The target is a type II toxin-antitoxin system RelE/ParE family toxin from Gammaproteobacteria.

Target sequence: MKTVVETENFEKKSNKIWTESEKEDFITWIAVRYKDGDVISGAQGVRKVRWRQGHSGKSGGVRVIYFNYLDDGEVWLLDIYPKNQQDNIKPTDAKKLKGDAK

Starting nanobody (VHH) binder, numbered sequentially along the chain: QVKLEESGGGLVQAGGSLRLSCAASGSLSSFNLAGWFRQAPGKEREFVADILSRTGNIYYADSVKGRFTIYRDNYKNTVYLQMNSLKPEDTAVYYCNAVDLKLRQLYWGQGTQVTVSS

Folding the sequences together gives this model.
Amino acid sequence: MKTVVETENFEKKSNKIWTESEKEDFITWIAVRYKDGDVISGAQGVRKVRWRQGHSGKSGGVRVIYFNYLDDGEVWLLDIYPKNQQDNIKPTDAKKLKGDAK
Amino acid sequence: QVKLEESGGGLVQAGGSLRLSCAASGSLSSFNLAGWFRQAPGKEREFVADILSRTGNIYYADSVKGRFTIYRDNYKNTVYLQMNSLKPEDTAVYYCNAVDLKLRQLYWGQGTQVTVSS
């Protein structure tokens, strides 16, 4: 399983969206399932994944933007937003998130 | 040292059912995730299903949705995989796994063989 690293941007935004338990469940899941997110074309390997909260079928979920630094054994969580606020991230914005995280 | 032991595998005809069990030597509720992977000969290990302990979220691979059900019994420290409507392509060794996020540990069982004949 991979080491999960939260960027400052991700930490601030996820704390407004998730309970501690919900964040912990996502971190556990992505540490094992880091290959399951869609690669964002033109964003130098940045990925997106949808995550639904809880058992209840609440409308909308979140989208998490992340990058796998496989040589370091790390998954970097770059951004999070509720699906109803933003449907698609621009590839240029995704690349910027990756560049700013380092 | 945590040990995971799978049981319930065997030979079954297509369309049949099996229930796999994964018994944990420690408290199952202390793991953040428990789940199942499978590996067919000559293929990479692939995800089947998992359950997350904090929220109870459950995820399935697309190939098993609607046919397989994962559930756990914390009282018995066991994770189950109910497999219905089995197909020959479900033939594989099924591995239980569990994650302790605090210790950064991923535990695997030794596997149980499932063979689905036509």

All structures and outcomes described here are predictions, and none rests on a binding measurement.

## Trial 1: R104K

The first replacement, R104K, alters a CDR3 arginine that packs against the target's Thr3 and hydrogen-bonds to it. The modelled interface is essentially unchanged, so the starting design remains the parent sequence, the best so far and the basis of the next trial. Lys104 only grazes the target's Met1 and Thr3, which suggests that the arginine's hydrogen bond contributes little.

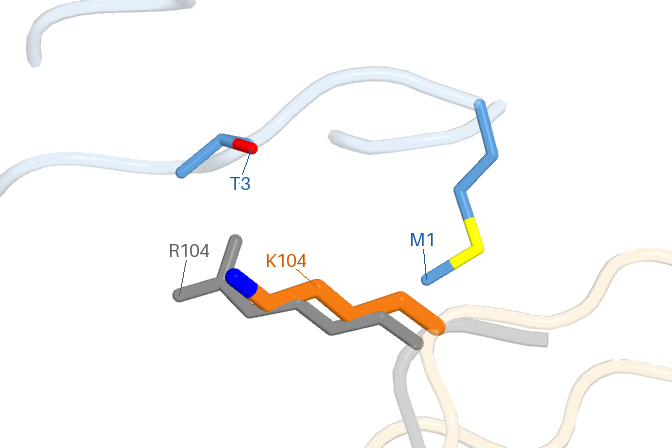
R104K is shown with the old side chain in gray, the new one in orange and target residues Met1 and Thr3 in blue. Each close-up shows one of several predicted models, with close polar atoms joined by dashes; the discussion ignores those that don't recur across predictions.

## Trial 2: G56K

In CDR2, G56K adds a long, charged side chain where glycine lightly touches the target's Asp25. The modelled interface holds steady, and the replacement is not kept. Lys56 makes the same marginal contact, apparently gaining nothing from the nearby carboxylate.

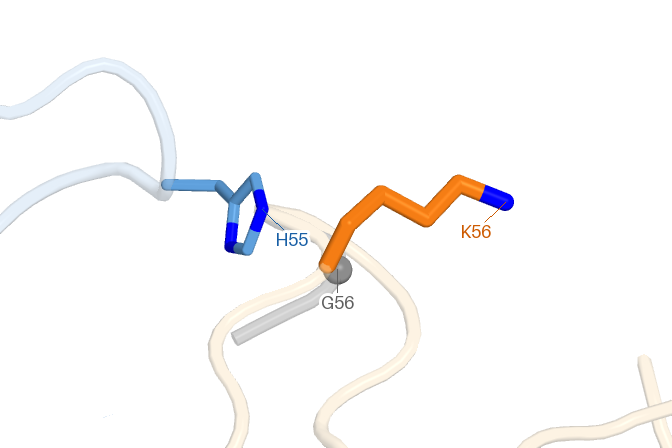
G56K is shown near target residue His55.

## Trial 3: L52Q

Leu52 of CDR2 rests against the target's Asp25, Trp29 and Trp51, and L52Q exchanges it for a polar amide. The modelled interface deteriorates, and leucine stays. The variant cannot be placed on the target with confidence, so its contacts are unknown. Glutamine is probably a poorer partner for the broad, nonpolar tryptophan rings.

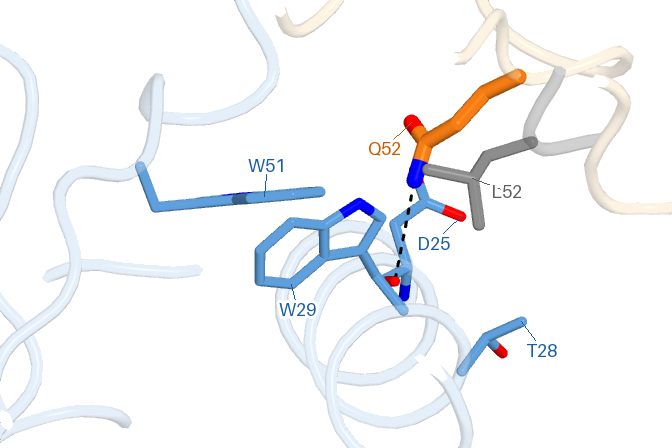
L52Q is shown with target residues Asp25, Thr28, Trp29 and Trp51.

## Trial 4: L52K

L52K puts a positive charge at the same position, where leucine meets the target's acidic Asp25 as well as the tryptophans. The result is a deterioration of the modelled interface, and the parent sequence stands. No reliable binding geometry emerges. Any attraction to Asp25 seems insufficient to replace the packing of a branched hydrocarbon.

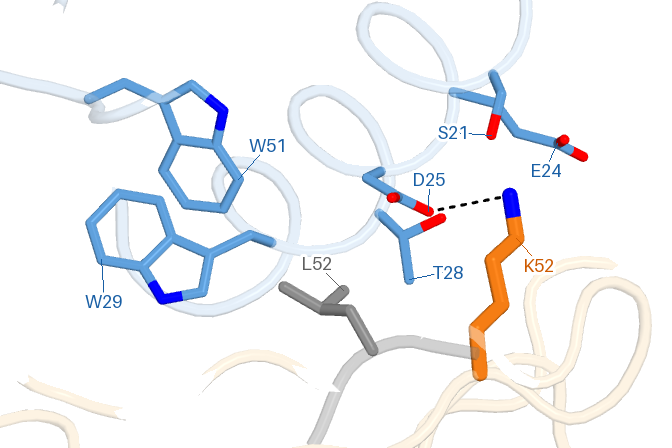
L52K is shown among target residues including Asp25, Trp29 and Trp51.

## Trial 5: R54G

R54G removes a CDR2 side chain that lies against the target's Ser21, Glu24 and Asp25 and forms a salt bridge with Glu24. The residue also makes a backbone hydrogen bond to Asp25. The modelled interface improves, and the variant becomes the parent sequence.

Gly54 keeps only the backbone bond, while the binder's Arg104 loses its hold on target Thr3. These losses do not explain the gain. Glycine may let the loop settle more comfortably against the target helix, and an exposed salt bridge often repays little of the cost of desolvating and ordering an arginine.

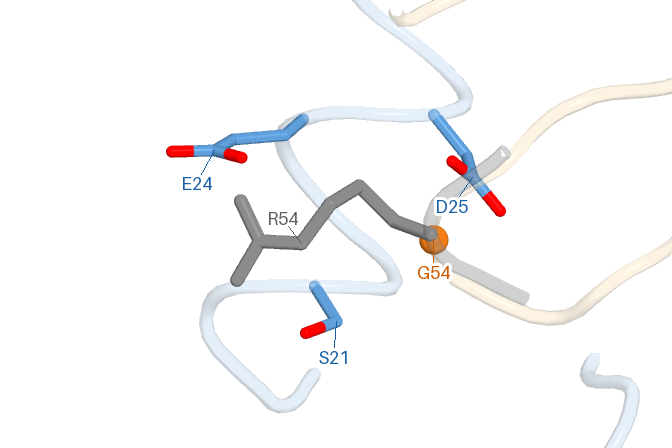
R54G is shown beside target residues Ser21, Glu24 and Asp25.

## Trial 6: L101S

Leu101 of CDR3 contacts the target's Ile27, and L101S substitutes a small, polar side chain. The modelled interface deteriorates, so serine is not adopted. The binder's position becomes uncertain, plausibly because serine is too short to cover the nonpolar surface of Ile27.

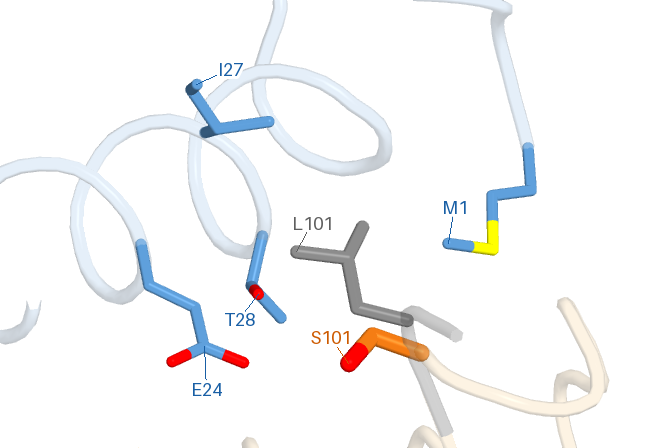
L101S is shown with target residues Met1, Glu24, Ile27 and Thr28.

## Trial 7: V99K

V99K introduces lysine where a CDR3 valine sits against the target's Met1 and Thr28. The modelled interface deteriorates sharply, and valine is retained. With no dependable placement of the variant, the cause can only be inferred: a site suited to a compact, nonpolar residue may offer lysine neither room nor a partner for its charge.

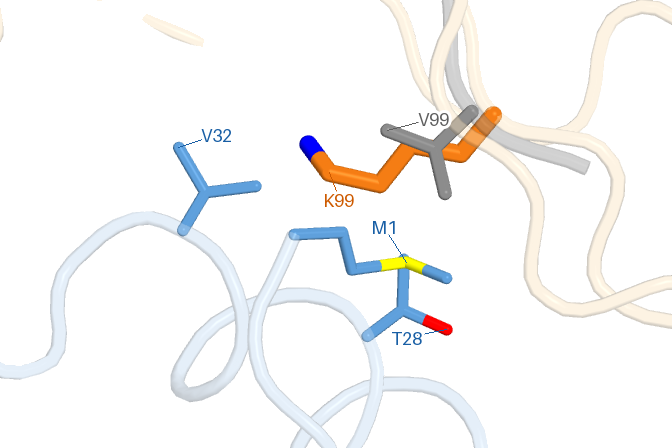
V99K is shown with target residues Met1, Thr28 and Val32.

## Trial 8: D100S

D100S removes the charge from a CDR3 aspartate that has no persistent contact with the target. The modelled interface is much the same, and the parent sequence keeps aspartate. Ser100 brushes the target's Met1, and the binder's Leu101 gains packing against target Thr28, but neither contact appears to matter much.

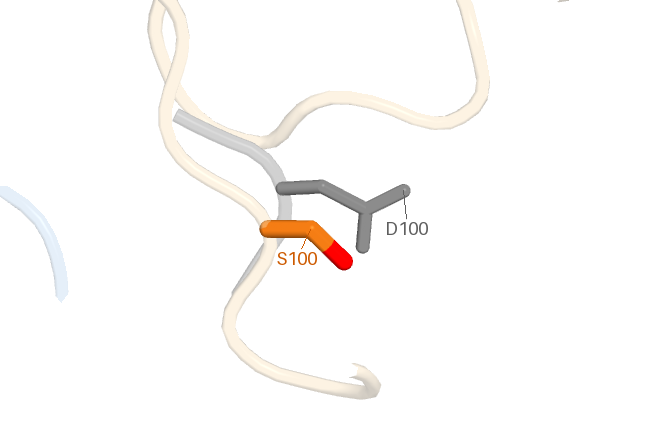
D100S is shown, with no target residue close enough to be drawn.

## Trial 9: L106E

Further along CDR3, L106E places a carboxylate where leucine makes no steady contact with the target. The modelled interface improves, and the replacement is carried forward.

Glu106 packs against the target's Val32 and forms a salt bridge with its Arg33. Elsewhere in the binder, Asn97 gains a hydrogen bond to that arginine, Val99 reaches target Val32, and Arg104 recovers its bond to target Thr3. The binder's Phe47 and Leu52 lose their packing against target Arg33 and Thr28, respectively. The likely benefit is that an idle position now complements a target charge, supported by a neighbouring hydrogen bond.

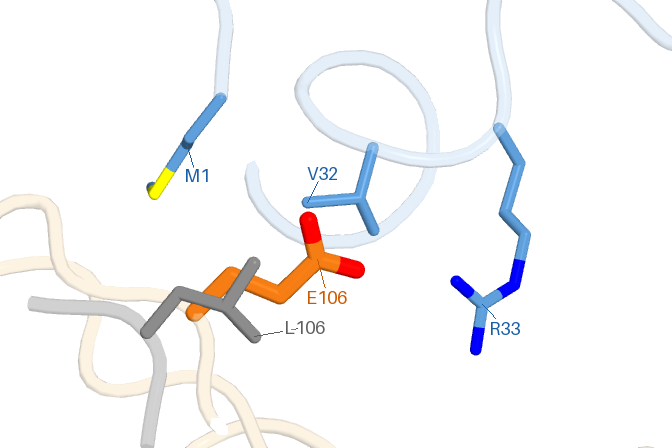
L106E is shown with target residues Met1, Val32 and Arg33.

## Trial 10: E106I

E106I exchanges this glutamate, with its contacts to the target's Val32 and Arg33, for a branched hydrophobic residue. The modelled interface deteriorates, leaving Glu106 in place.

Ile106 lies against the target's Met1 instead. The salt bridge disappears, as do the hydrogen bonds from binder Asn97 to target Arg33 and from binder Tyr59 to the backbone of target Arg52. Gains elsewhere, including the return of binder Phe47 to Arg33, do not compensate. Since both leucine and isoleucine fall short of glutamate, charge is probably what counts here.

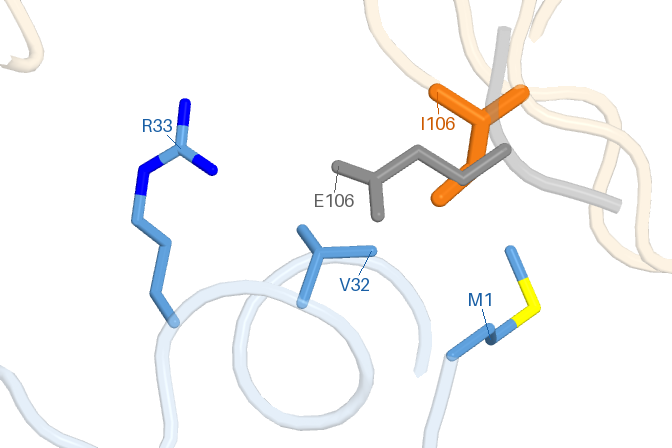
E106I is shown beside target residues Met1, Val32 and Arg33.

## Trial 11: D100S/L101R/R104H

D100S/L101R/R104H changes three CDR3 residues together. In the parent sequence, Asp100 grazes the target's Met1, Leu101 packs against its Ile27, and Arg104 both packs against and hydrogen-bonds to its Thr3. The modelled interface improves, and all three replacements are kept.

Ser100 remains marginal. Arg101 extends across the target's Met1, Ile27 and Thr28 and forms a salt bridge with its Glu24, while His104 rests on target Met1. The binder's Leu52, Thr55 and Tyr59 also gain packing. Arginine may supply leucine's nonpolar reach while adding a charged tip, but no single replacement can be credited, and D100S alone makes no appreciable difference in trial 8.

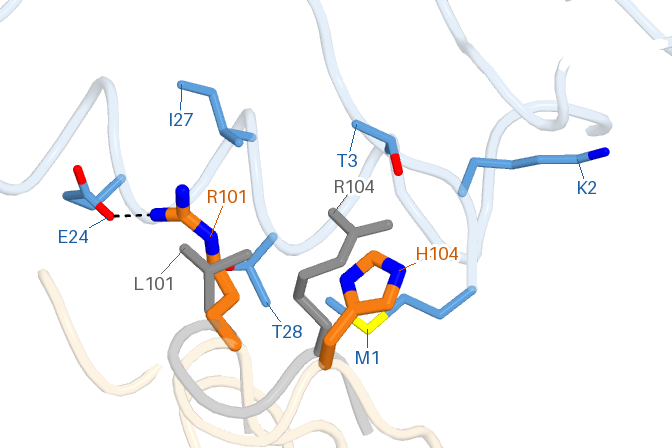
L101R/R104H is shown with target residues including Met1, Thr3, Glu24, Ile27 and Thr28.

## Trial 12: L52Q/S53N/Q105Y

L52Q/S53N/Q105Y spans CDR2 and CDR3. Leu52 now packs against the target's Asp25, Thr28 and Trp51, whereas the binder's Ser53 and Gln105 only skim target Asp25 and Met1, respectively. A large deterioration of the modelled interface follows, and the set is discarded. No trustworthy arrangement of the complex is obtained. Losing Leu52 probably contributes, since L52Q alone is unfavourable in trial 3, but the effects of the other two replacements cannot be separated.

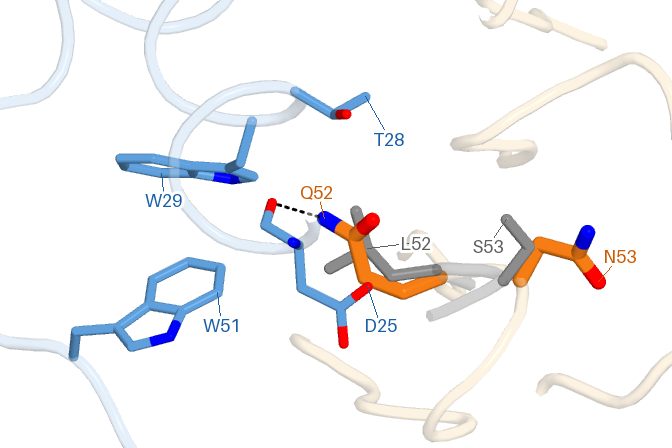
L52Q/S53N is shown with target residues Asp25, Thr28, Trp29 and Trp51.

## Trial 13: L33G

In CDR1, L33G removes a side chain that lies against the target's Thr28 and Trp29. The modelled interface deteriorates markedly, and the parent sequence is retained. The variant has no well-defined position on the target. Glycine may leave a gap against the helix, loosen the binder's own backbone, or both.

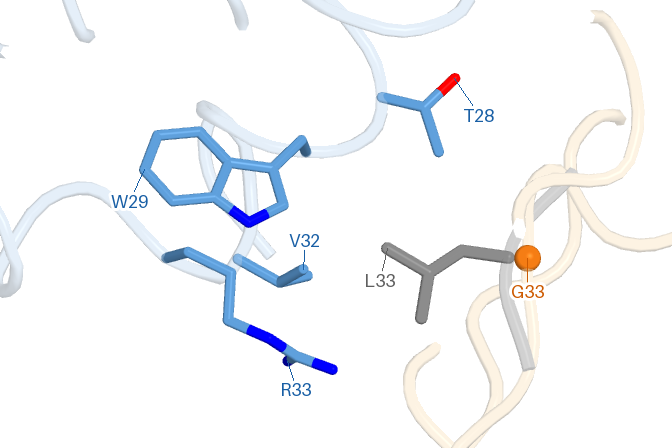
The L33G variant is laid onto the earlier design's pose, with target residues Thr28, Trp29, Val32 and Arg33.

## Trial 14: F31L

F31L substitutes a smaller hydrophobic residue for a CDR1 phenylalanine that has no lasting contact with the target. The modelled interface improves, and Leu31 enters the parent sequence.

Leucine makes no steady target contact either. However, the binder's Gly54 gains a backbone hydrogen bond to target Ser21, and its His104 gains packing against target Thr3. The effect is presumably indirect, perhaps through the way the loops settle, although the contacts do not reveal the mechanism.

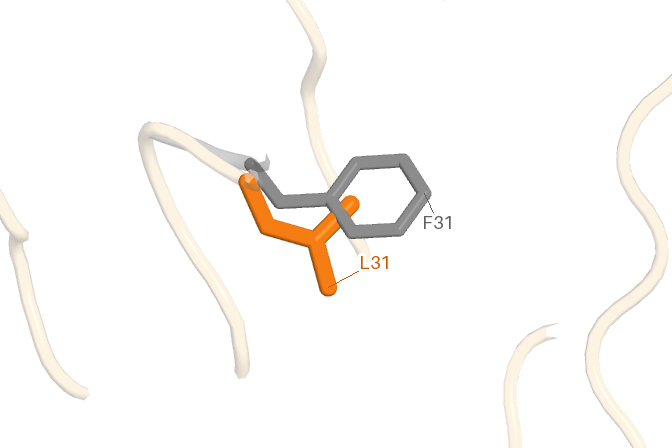
F31L is shown, with no target residue near enough to be included.

## Trial 15: G54Q

G54Q adds a neutral, polar side chain to the CDR2 glycine, which makes backbone hydrogen bonds to the target's Ser21 and Asp25. The modelled interface deteriorates, and glycine stays.

Gln54 packs against target Ser21, Glu24 and Asp25, keeping the bond to Asp25 but losing that to Ser21. Among other shifts, the binder's Asp50 moves its salt bridge from target Arg52 to Arg33, and its Leu52 leaves target Thr28. As with arginine, more side-chain contact brings no advantage, possibly because bulk here disturbs the seating of the loop.

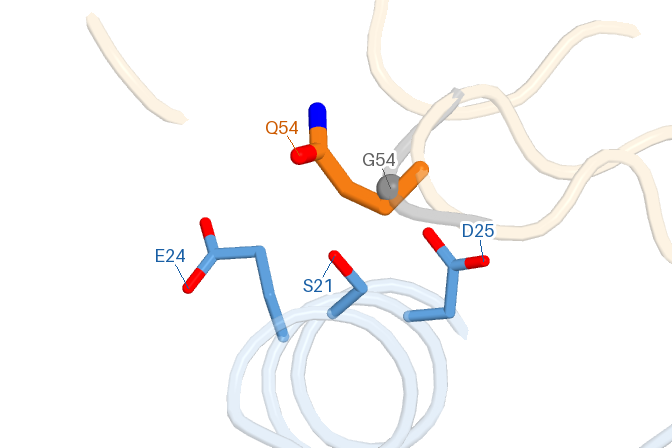
G54Q is shown with target residues Ser21, Glu24 and Asp25.

## Trial 16: G54P

G54P replaces the same glycine, backbone-bonded to the target's Ser21 and Asp25, with a compact, rigid ring. The modelled interface deteriorates, so the parent sequence is unchanged.

Pro54 rests against target Ser21 but makes neither hydrogen bond. The binder's Thr55 also loses its backbone bond to target Asp25, and its Asp50 again switches to target Arg33. Proline lacks an amide hydrogen and restricts the main chain, both probable handicaps in a segment that binds through its backbone.

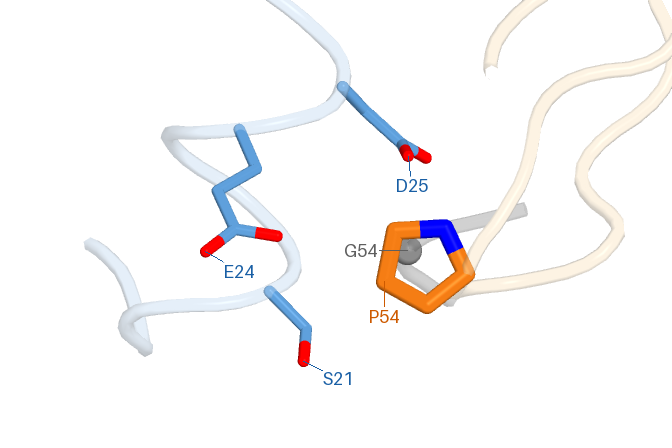
G54P is shown beside target residues Ser21, Glu24 and Asp25.

## Trial 17: L33T/Y59R/R101Q

L33T/Y59R/R101Q alters one residue in each CDR. Leu33 packs against the target's Trp29, Tyr59 against its Arg52, and Arg101 against its Met1, Ile27 and Thr28. The modelled interface deteriorates severely, and none of the replacements is kept.

Thr33 only grazes target Thr28, Arg59 lies against target Trp51, and Gln101 keeps target Met1 and Thr28 but loses Ile27. The binder's Asn32 gains a hydrogen bond to target Glu24, yet its Asp50, Leu52 and Asn97 lose their contacts with target Arg52, Thr28 and Arg33, respectively. Reduced nonpolar packing and a new positive charge near target Arg52 may both contribute, though the trial isolates neither.

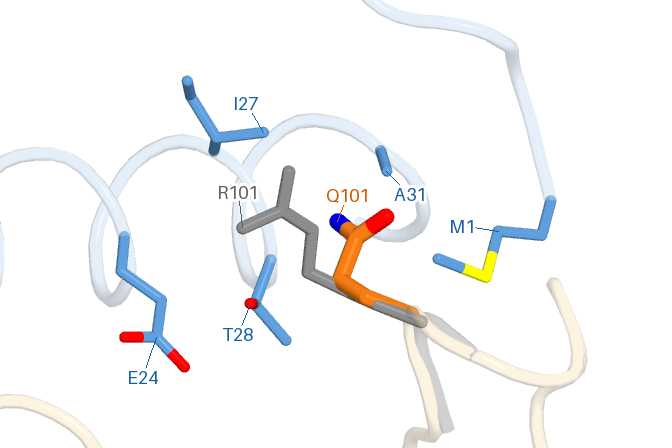
R101Q is shown with target residues Met1, Glu24, Ile27, Thr28 and Ala31.

## What the predictions favour

The best design overall is that of trial 14, which carries F31L/R54G/D100S/L101R/R104H/L106E. Its modelled interface improves greatly on that of the starting design and is predicted with confidence.

Final sequence: QVKLEESGGGLVQAGGSLRLSCAASGSLSSLNLAGWFRQAPGKEREFVADILSGTGNIYYADSVKGRFTIYRDNYKNTVYLQMNSLKPEDTAVYYCNAVSRKLHQEYWGQGTQVTVSS

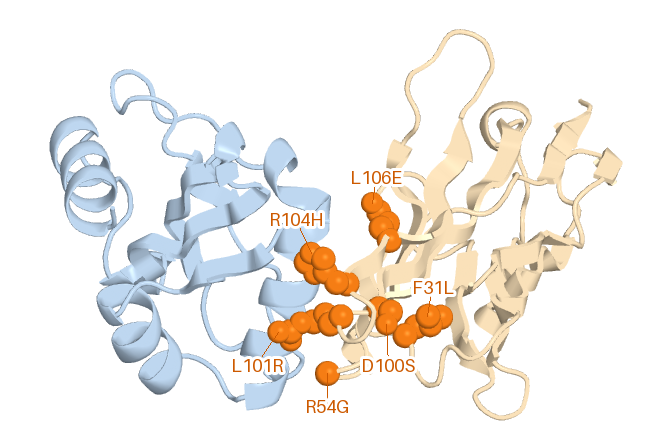
The final complex is shown with the target in pale blue, the binder in pale orange and the side chains that differ from the start as orange spheres.

The predictions favour a nonpolar centre laid against the target helix that runs from Ser21 to Arg33. The binder's Leu33 covers target Trp29, its Leu52 meets target Asp25, Thr28 and Trp51, and its Val99 meets target Met1, Thr28 and Val32. Binder position 101 appears to need enough hydrocarbon to reach target Ile27, as leucine and arginine both do. The arginine's salt bridge to target Glu24 is absent from the final model, whereas its packing persists.

Around this centre, the predictions favour specific polar pairings. An acidic residue at binder position 106 complements target Arg33, assisted by binder Asn97, and the binder's Asp50 and Tyr59 engage target Arg52. Glycine is the best residue tried at binder position 54, where it and Thr55 hydrogen-bond to target Asp25. Binder positions 56, 100 and 104 tolerate the replacements tried, and leucine is preferred to phenylalanine at position 31 despite making no steady contact.

In the binder, the predictions argue against removing the side chain at 33, placing polar or charged residues at 52 or lysine at 99, shortening 101 to serine, adding bulk or rigidity at 54, and returning 106 to a hydrophobic residue.